Side-chain swaps in a nanobody designed against a bacterial nuclear transport factor 2 family protein

Target, a bacterial nuclear transport factor 2 family protein: MGDDDGARRARNQALYERMTAAQNAKDAAGFLACFTDDVVFEAPAYTKHGEPIAVGRDAMGAMFEVLKQKFDTMDYRVKRFIPAVDPDLVIVEVTGDNAVAGTDKRYRNQYLFLVGCRDGRIASIYEYSNPQVYADAVD

Starting nanobody, numbered sequentially along the chain: EVQLVESGGGLVQTGDSLRLSCAASGSISNAFFMAWFRQAPGKQRELVARVFLNGPEQYADFAKVRFTISRDTAKQTVYLQMSSLRPEDTAVYYCAVLLLSREYWGQGTQVTVSS

Here is the predicted structure of the unmutated complex.
Amino acid sequence: MGDDDGARRARNQALYERMTAAQNAKDAAGFLACFTDDVVFEAPAYTKHGEPIAVGRDAMGAMFEVLKQKFDTMDYRVKRFIPAVDPDLVIVEVTGDNAVAGTDKRYRNQYLFLVGCRDGRIASIYEYSNPQVYADAVD
Amino acid sequence: EVQLVESGGGLVQTGDSLRLSCAASGSISNAFFMAWFRQAPGKQRELVARVFLNGPEQYADFAKVRFTISRDTAKQTVYLQMSSLRPEDTAVYYCAVLLLSREYWGQGTQVTVSS
């Protein structure tokens, strides 16, 4: 572990926390500010061939607007960070508990994210969560 | 349940243009992506082009200059405009969309490009 790795790891974890806080506040500008222009979002359990769900900040923003309309509240909480050898890779377990708009339902999921950081911003997000739980909530 | 039906394939000559259509039985206006893949006999299925919701278009290297993906949300349709077709473009072309909760695929349409 290099002599700056701990500090860089801490900064990248804080970056993820800042993104999560923006999500929970439904703050689109704050959310998008956390990403590089070329950010890639993948959620392999949701696609047949592991293809990206969003590429680029504009696609991330459009996806966020759709999800903001689907949920009255968003409550994503970091459960724990798992330190990686690469300090620019954030590995994080997250729980979510969102109110589904127009219903009394709550969407509750468990997440594992692999988050690649570059130049103080998030360049990639790789999500594992339960796709059936998500489908049951949003369908 | 959304069904995707591709059309517009067929037998064409080298250098021809062809427009593939993929009609959806329901709304695809908020699809997180819409994409075309292709599969030639004995080969793995490969991305041709993809468009993300209000985002950039992504093309395979072989498609960057010659192919254009587009969508018509009023008609619930995604298109692939193919120009300057070559024999190596011969394949079954598949449409895919990722809606809010799941990914849908069409049955494919055959494109055959003769010398």
């Amino acid at each position: 572990m290099g002599d700056d790795d701990g500090a860089r790891r801490a900064r990248n974890q804080a970056l993820y926390e800042r993104m999560t806080a923006a999500q929970n506040a439904k703050d689109a500008a704050g959310f998008l500010a956390c990403f590089t222009d070329d950010v890639v979002f993948e959620a392999p359990a949701y696609t047949k061939h592991g293809e990206p769900i969003a590429v680029g900040r504009d696609a991330m923003g459009a996806m966020f607007e759709v999800l903001k309309q689907k949920f009255d509240t968003m409550d994503y909480r970091v459960k724990r960070f798992i330190p990686a050898v690469d300090p620019d890779l954030v590995i994080v377990e997250v729980t979510g508990d969102n109110a589904v708009a127009g219903t009394d339902k709550r969407y509750r999921n468990q997440y594992l994210f692999l988050v690649g950081c570059r130049d103080g911003r998030i360049a990639s997000i790789y999500e594992y969560s339960n796709p059936q739980v998500y489908a049951d909530a949003v369908d | 349940e959304v069904q995707l039906v591709e059309s517009g394939g067929g037998l064409v000559q080298t250098g021809d243009s062809l427009r593939l259509s993929c009609a959806a039985s329901g709304s695809i206006s908020n699809a997180f992506f819409m994409a075309w893949f292709r599969q030639a006999p004995g080969k793995q299925r490969e991305l041709v082009a993809r468009v993300f919701l209000n985002g950039p278009e992504q093309y395979a290297d072989f498609a960057k200059v010659r192919f254009t993906i587009s969508r018509d949300t009023a008609k619930q349709t995604v298109y692939l405009q193919m120009s300057s077709l070559r024999p190596e473009d011969t394949a079954v072309y598949y449409c895919a969309v990722l809606l809010l909760s799941r990914e849908y695929w069409g049955q494919g349409t055959q494109v055959t490009v003769s010398s």

All structures, and all judgments of whether a change helped, harmed or preserved binding, were computed rather than measured.

The first variant, N30->D + L53->I + P56->S, was predicted to outperform the starting design. In CDR2, the binder's L53 had rested against target A62, and isoleucine also reached V66 on the same helix. D30, in CDR1, gave up the asparagine's contact with V66, while S56 lost the proline's faint touch on target V55. No single swap could be credited, and all three were carried forward.

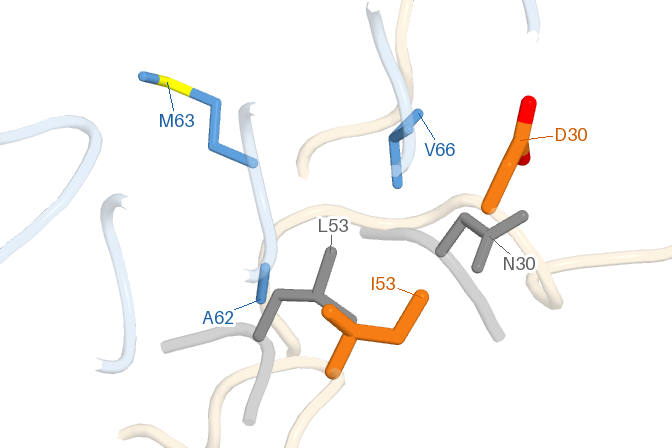
L53->I and N30->D beside target A62, M63 and V66, with old side chains in gray, new ones in orange and target residues in blue. The close-ups each come from a single predicted structure, whose polar contacts are dashed; the description keeps to bonds found in a majority of the models.

As for F32->V + Q58->I + E103->R, the binder was predicted to bind far worse than the best design so far. Its F32 had lain against target M63 and V66, Q58 had grazed V55, and E103 had contacted T47 and hydrogen-bonded to the K48 backbone. The variant could not be placed reliably, so the effects of the smaller side chain at 32 and the reversed charge at 103 remained unresolved.

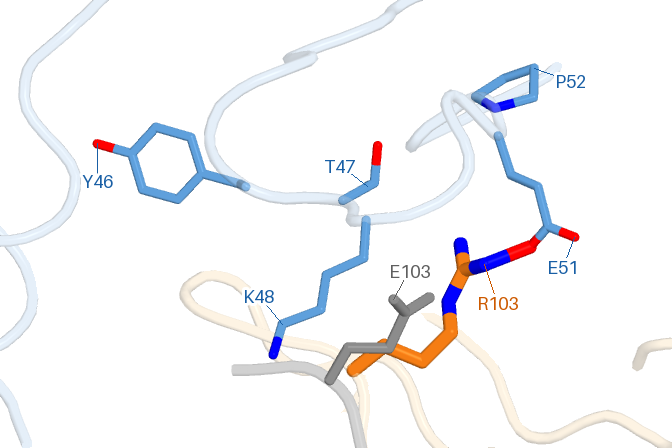
E103->R near target T47, K48 and E51.

Once S101->L was in the sequence, predicted affinity was higher. This CDR3 position traded a hydrogen bond to target D139 for packing against Y46 and Y134, whose rings plausibly suited a nonpolar partner. Elsewhere, binder D30, F33 and F37 gained contacts with target V66, T47 and H49, respectively, while CDR2 lost contacts with A59 and A62. The swap was kept.

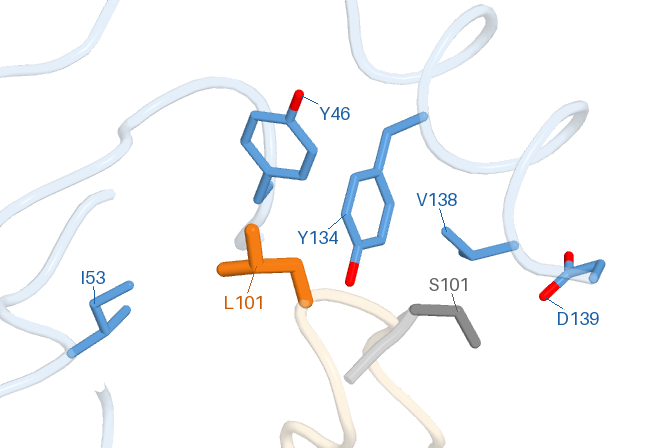
S101->L among target Y46, Y134 and D139.

Modelling of L100->M indicated essentially unaltered binding. The leucine, in CDR3, had made a backbone hydrogen bond to target Y134, whereas methionine instead lay against V66 and K70. The gain and loss may have offset each other, and leucine was retained.

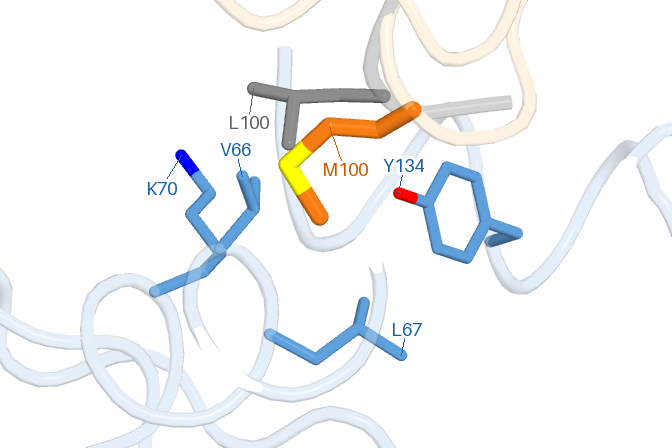
L100->M near target V66, K70 and Y134.

With the best design so far as the baseline, I53->M sharply lowered predicted affinity. The binder's methionine preserved the contact with target A62 and added one with V66, so the contacts did not explain the loss. A longer, more flexible side chain may have fitted poorly against this helix.

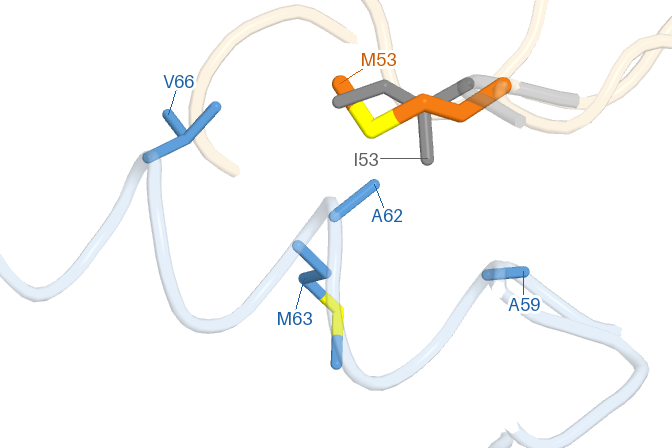
I53->M against target A62 and V66.

The I53->L + L101->S variant was expected to leave the binder far less able to bind. Its residue 53 moved from target A62 to V66, and residue 101 left Y46 and Y134 to contact A135 and hydrogen-bond to D139. The whole pose shifted, undoing the neighbouring gains that had accompanied L101. Losing the tyrosine packing was a likely cause, given the earlier single swap at 101.

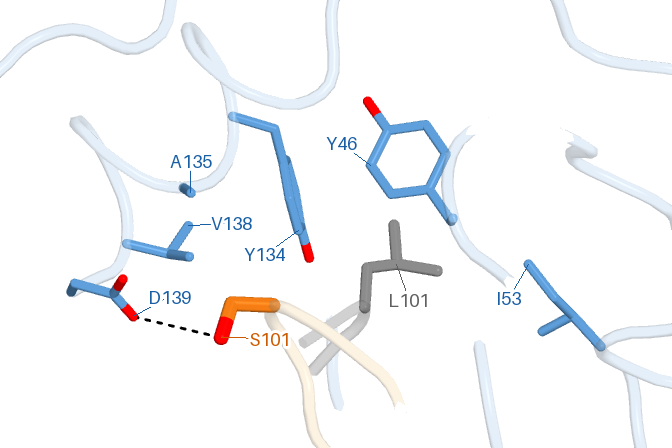
L101->S near target Y46, Y134, A135 and D139.

L98->I was predicted to underperform the best design so far. In CDR3, leucine had spanned target T47 and I53, but isoleucine reached only T47. Binder L101 picked up a contact with target I53, while F52 lost A54. Branching closer to the backbone apparently made the same nonpolar bulk a poorer fit here.

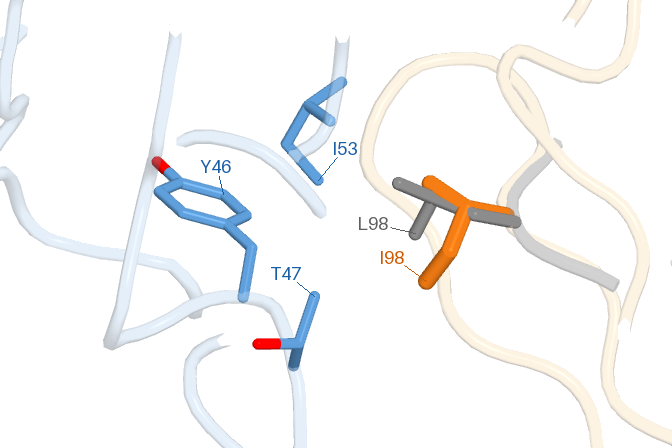
L98->I beside target T47 and I53.

As for F33->V + L100->H, the binder ended up binding better in the prediction. In CDR1, valine kept the phenylalanine's contact with target I53 but lost T47. H100 preserved the backbone hydrogen bond to Y134 while also resting against K70, a combination that neither leucine nor methionine had shown in the earlier comparison. Binder R50 also gained a contact with target P52. The swaps' contributions could not be separated, and both were carried forward.

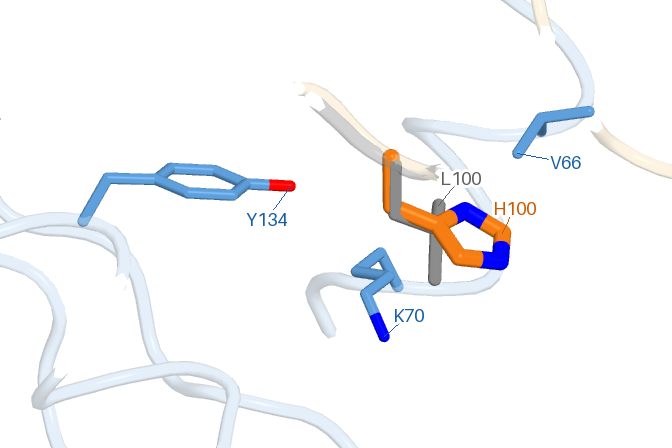
L100->H near target V66, K70 and Y134.

Once F52->V was introduced, expected affinity fell. The binder's CDR2 phenylalanine had covered target P52, I53, A54 and V55, whereas valine only brushed I53. Binder R50 switched from packing on P52 to hydrogen-bonding with its backbone, and R102 gained packing against V138 and D139. These adjustments apparently could not replace a broad ring laid along the strand.

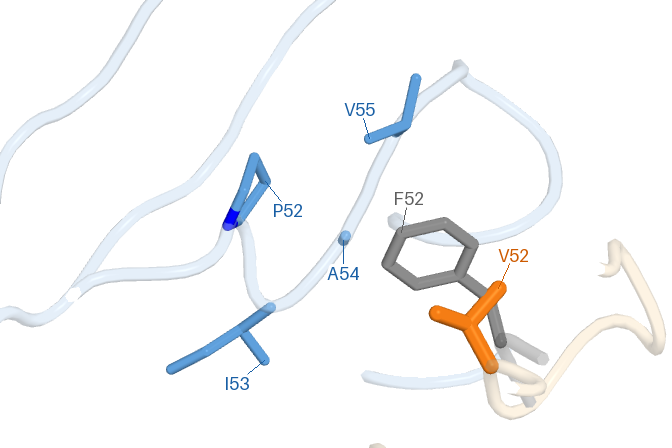
F52->V over target P52, I53, A54 and V55.

Model output for D30->N showed binding at about the same level. Both side chains, similar in size and shape, rested against target V66, suggesting that the negative charge mattered little. Aspartate stayed in place.

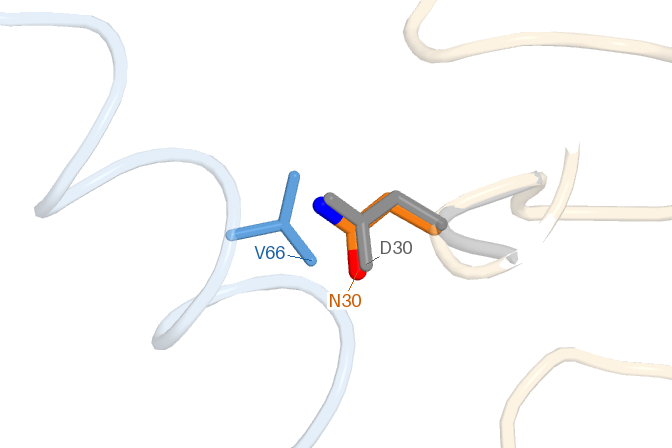
D30->N beside target V66.

Relative to the best design so far, R50->Y + N54->H greatly reduced predicted affinity. In CDR2, tyrosine kept the arginine's contact with target P52 and added E51, while histidine kept the asparagine's contact with D58 but lost A59. Removing a positive charge near the acidic E51, or pressing a ring against the helix, might have been costly, but neither swap was tested alone.

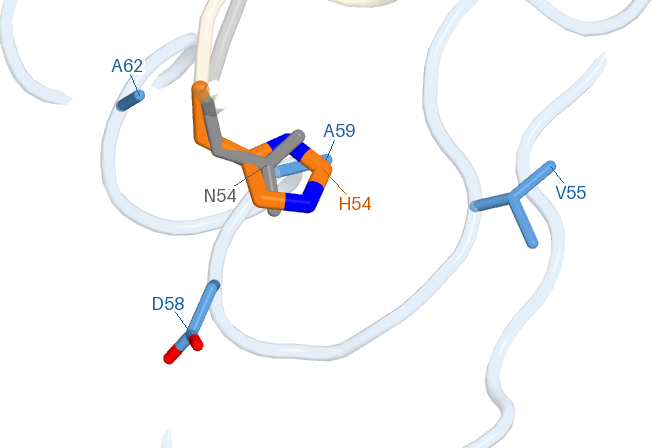
N54->H near target V55, D58, A59 and A62.

The L101->N variant was predicted to be much less able to bind. Asparagine still touched target Y46 and Y134, although binder R102 lost its contact with A135. Because asparagine is close to leucine in size, the result suggested that the tyrosines needed a nonpolar surface, and that a polar amide could not supply it merely by occupying the space.

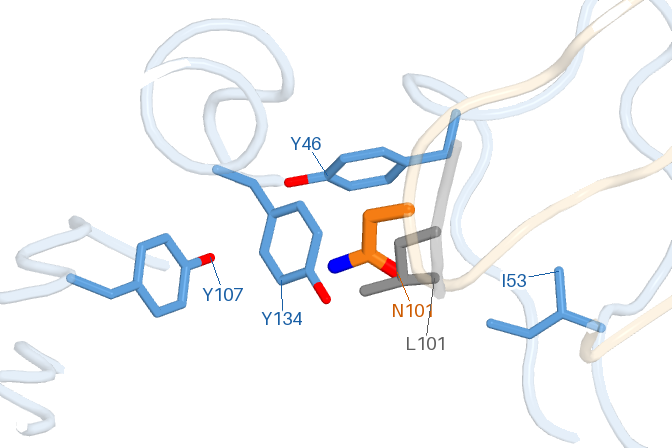
L101->N beside target Y46 and Y134.

The set I53->L + L101->I + R102->K was predicted to fall short of the best design so far. Binder residue 53 still met target A62, and residue 101 still met both tyrosines. The clearest change was in CDR3 at 102, where arginine had packed against Y134 and A135 and formed a salt bridge with D139, while lysine only grazed D139. This pointed toward the arginine's reach and flat charged group, although an effect of isoleucine at 101 could not be excluded.

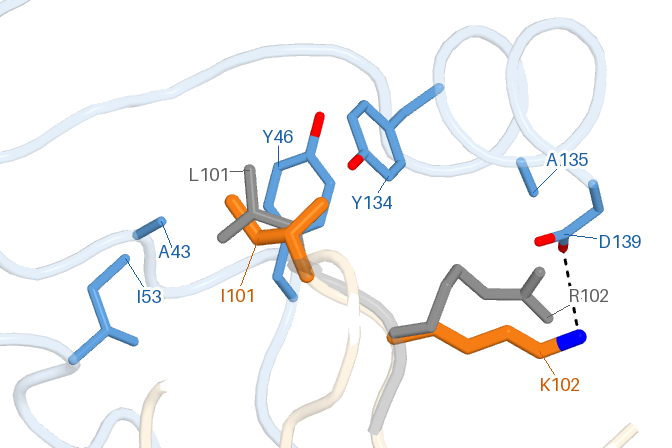
L101->I and R102->K near target Y46, Y134, A135 and D139.

As for I53->L alone, the binder was expected to bind about as well as before. Either side chain contacted target A62, and isoleucine was retained. The result suggested that the losses in the two combinations containing this swap had come mainly from their CDR3 changes.

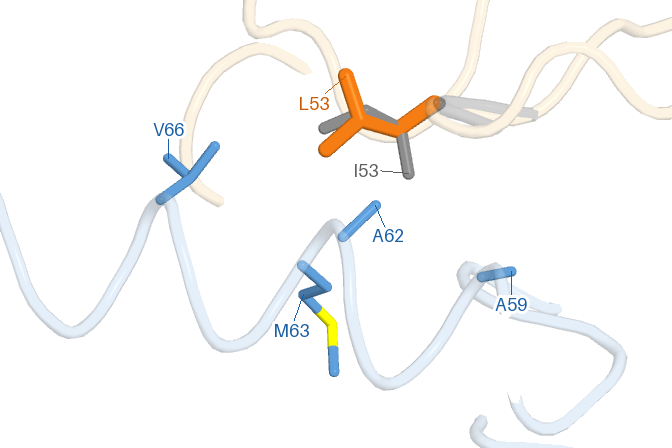
I53->L against the target helix bearing A59, A62, M63 and V66.

With F32->E + L98->G + E103->D in the sequence, predicted affinity was far lower, and no dependable pose emerged. Binder F32 had nestled against target I53, M63, V66 and L67, L98 against T47 and I53, and E103 had reached the K48 backbone. Putting a charge in that nonpolar patch, removing the leucine side chain and shortening the hydrogen-bonding acid could each have contributed.

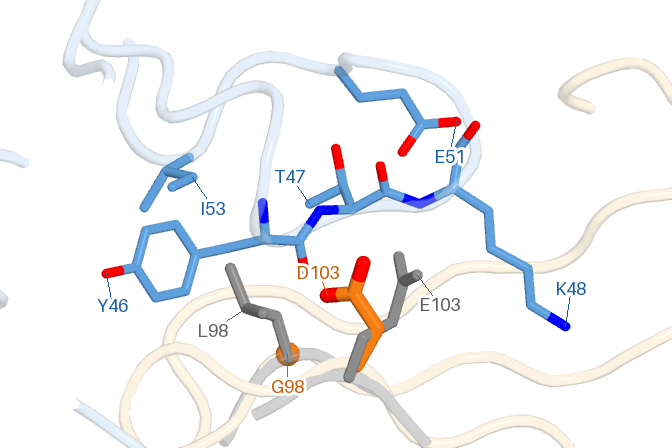
E103->D and L98->G, with the variant laid onto the earlier design's pose, near target T47, K48 and I53.

Modelling of I53->F + Q58->W + L101->Q indicated severely impaired binding. Large rings replaced the binder's isoleucine at target A62 and its glutamine near V55, and an amide replaced the leucine at Y46 and Y134. The variant's placement was too uncertain to assign new contacts. The loss agreed with the other polar residues tried at 101, but could not be attributed to one swap.

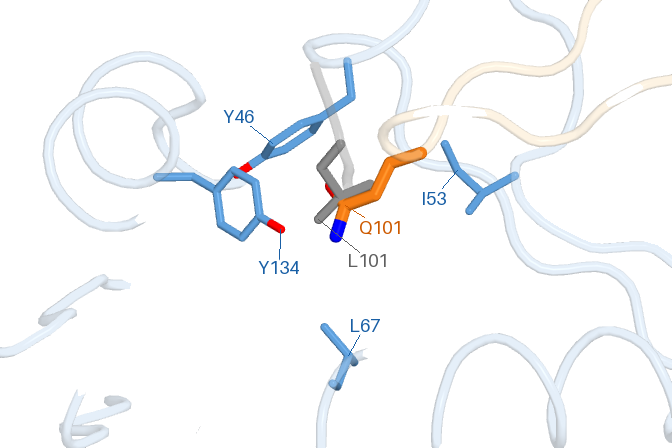
L101->Q near target Y46, I53, L67 and Y134.

The best design overall was the eighth variant, which differed from the start by N30->D + F33->V + L53->I + P56->S + L100->H + S101->L. It was predicted to bind far better than the starting nanobody, with a confidently modelled interface.

Final sequence: EVQLVESGGGLVQTGDSLRLSCAASGSISDAFVMAWFRQAPGKQRELVARVFINGSEQYADFAKVRFTISRDTAKQTVYLQMSSLRPEDTAVYYCAVLLHLREYWGQGTQVTVSS

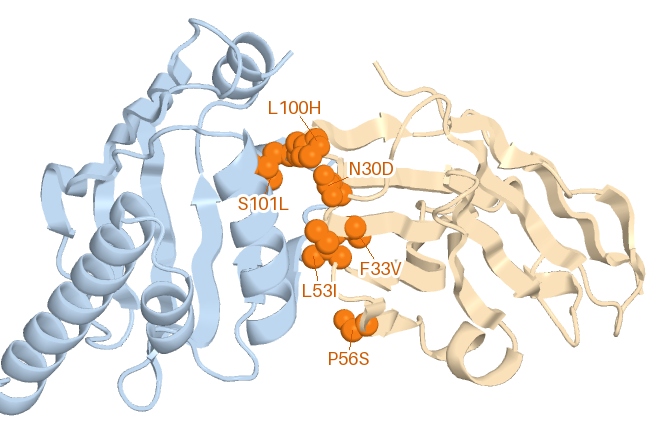
The final complex, with the target in pale blue, the binder in pale orange and side chains that differ from the start as orange spheres.

Overall, the predictions favored nonpolar side chains of particular shapes at the core of the interface. Single swaps supported leucine at binder position 101 against target Y46 and Y134, phenylalanine at 52 along target P52 to V55, and leucine at 98 across target T47 and I53. Isoleucine or leucine suited binder position 53 against target A62. Binder F32 covered target I53, M63, V66 and L67, although it was only ever changed alongside other residues.

Around this core, the favored design paired binder R102 with target D139, E103 with the K48 backbone, H100 with K70 and the hydrogen bond to Y134, R50 with P52, and N54 with D58 and A59, and it had valine at 33 against target I53. Support for these came from contacts and combined swaps, while position 30 accepted either aspartate or asparagine. The predictions argued most clearly against polar residues at binder position 101, methionine at 53, valine at 52 and isoleucine at 98.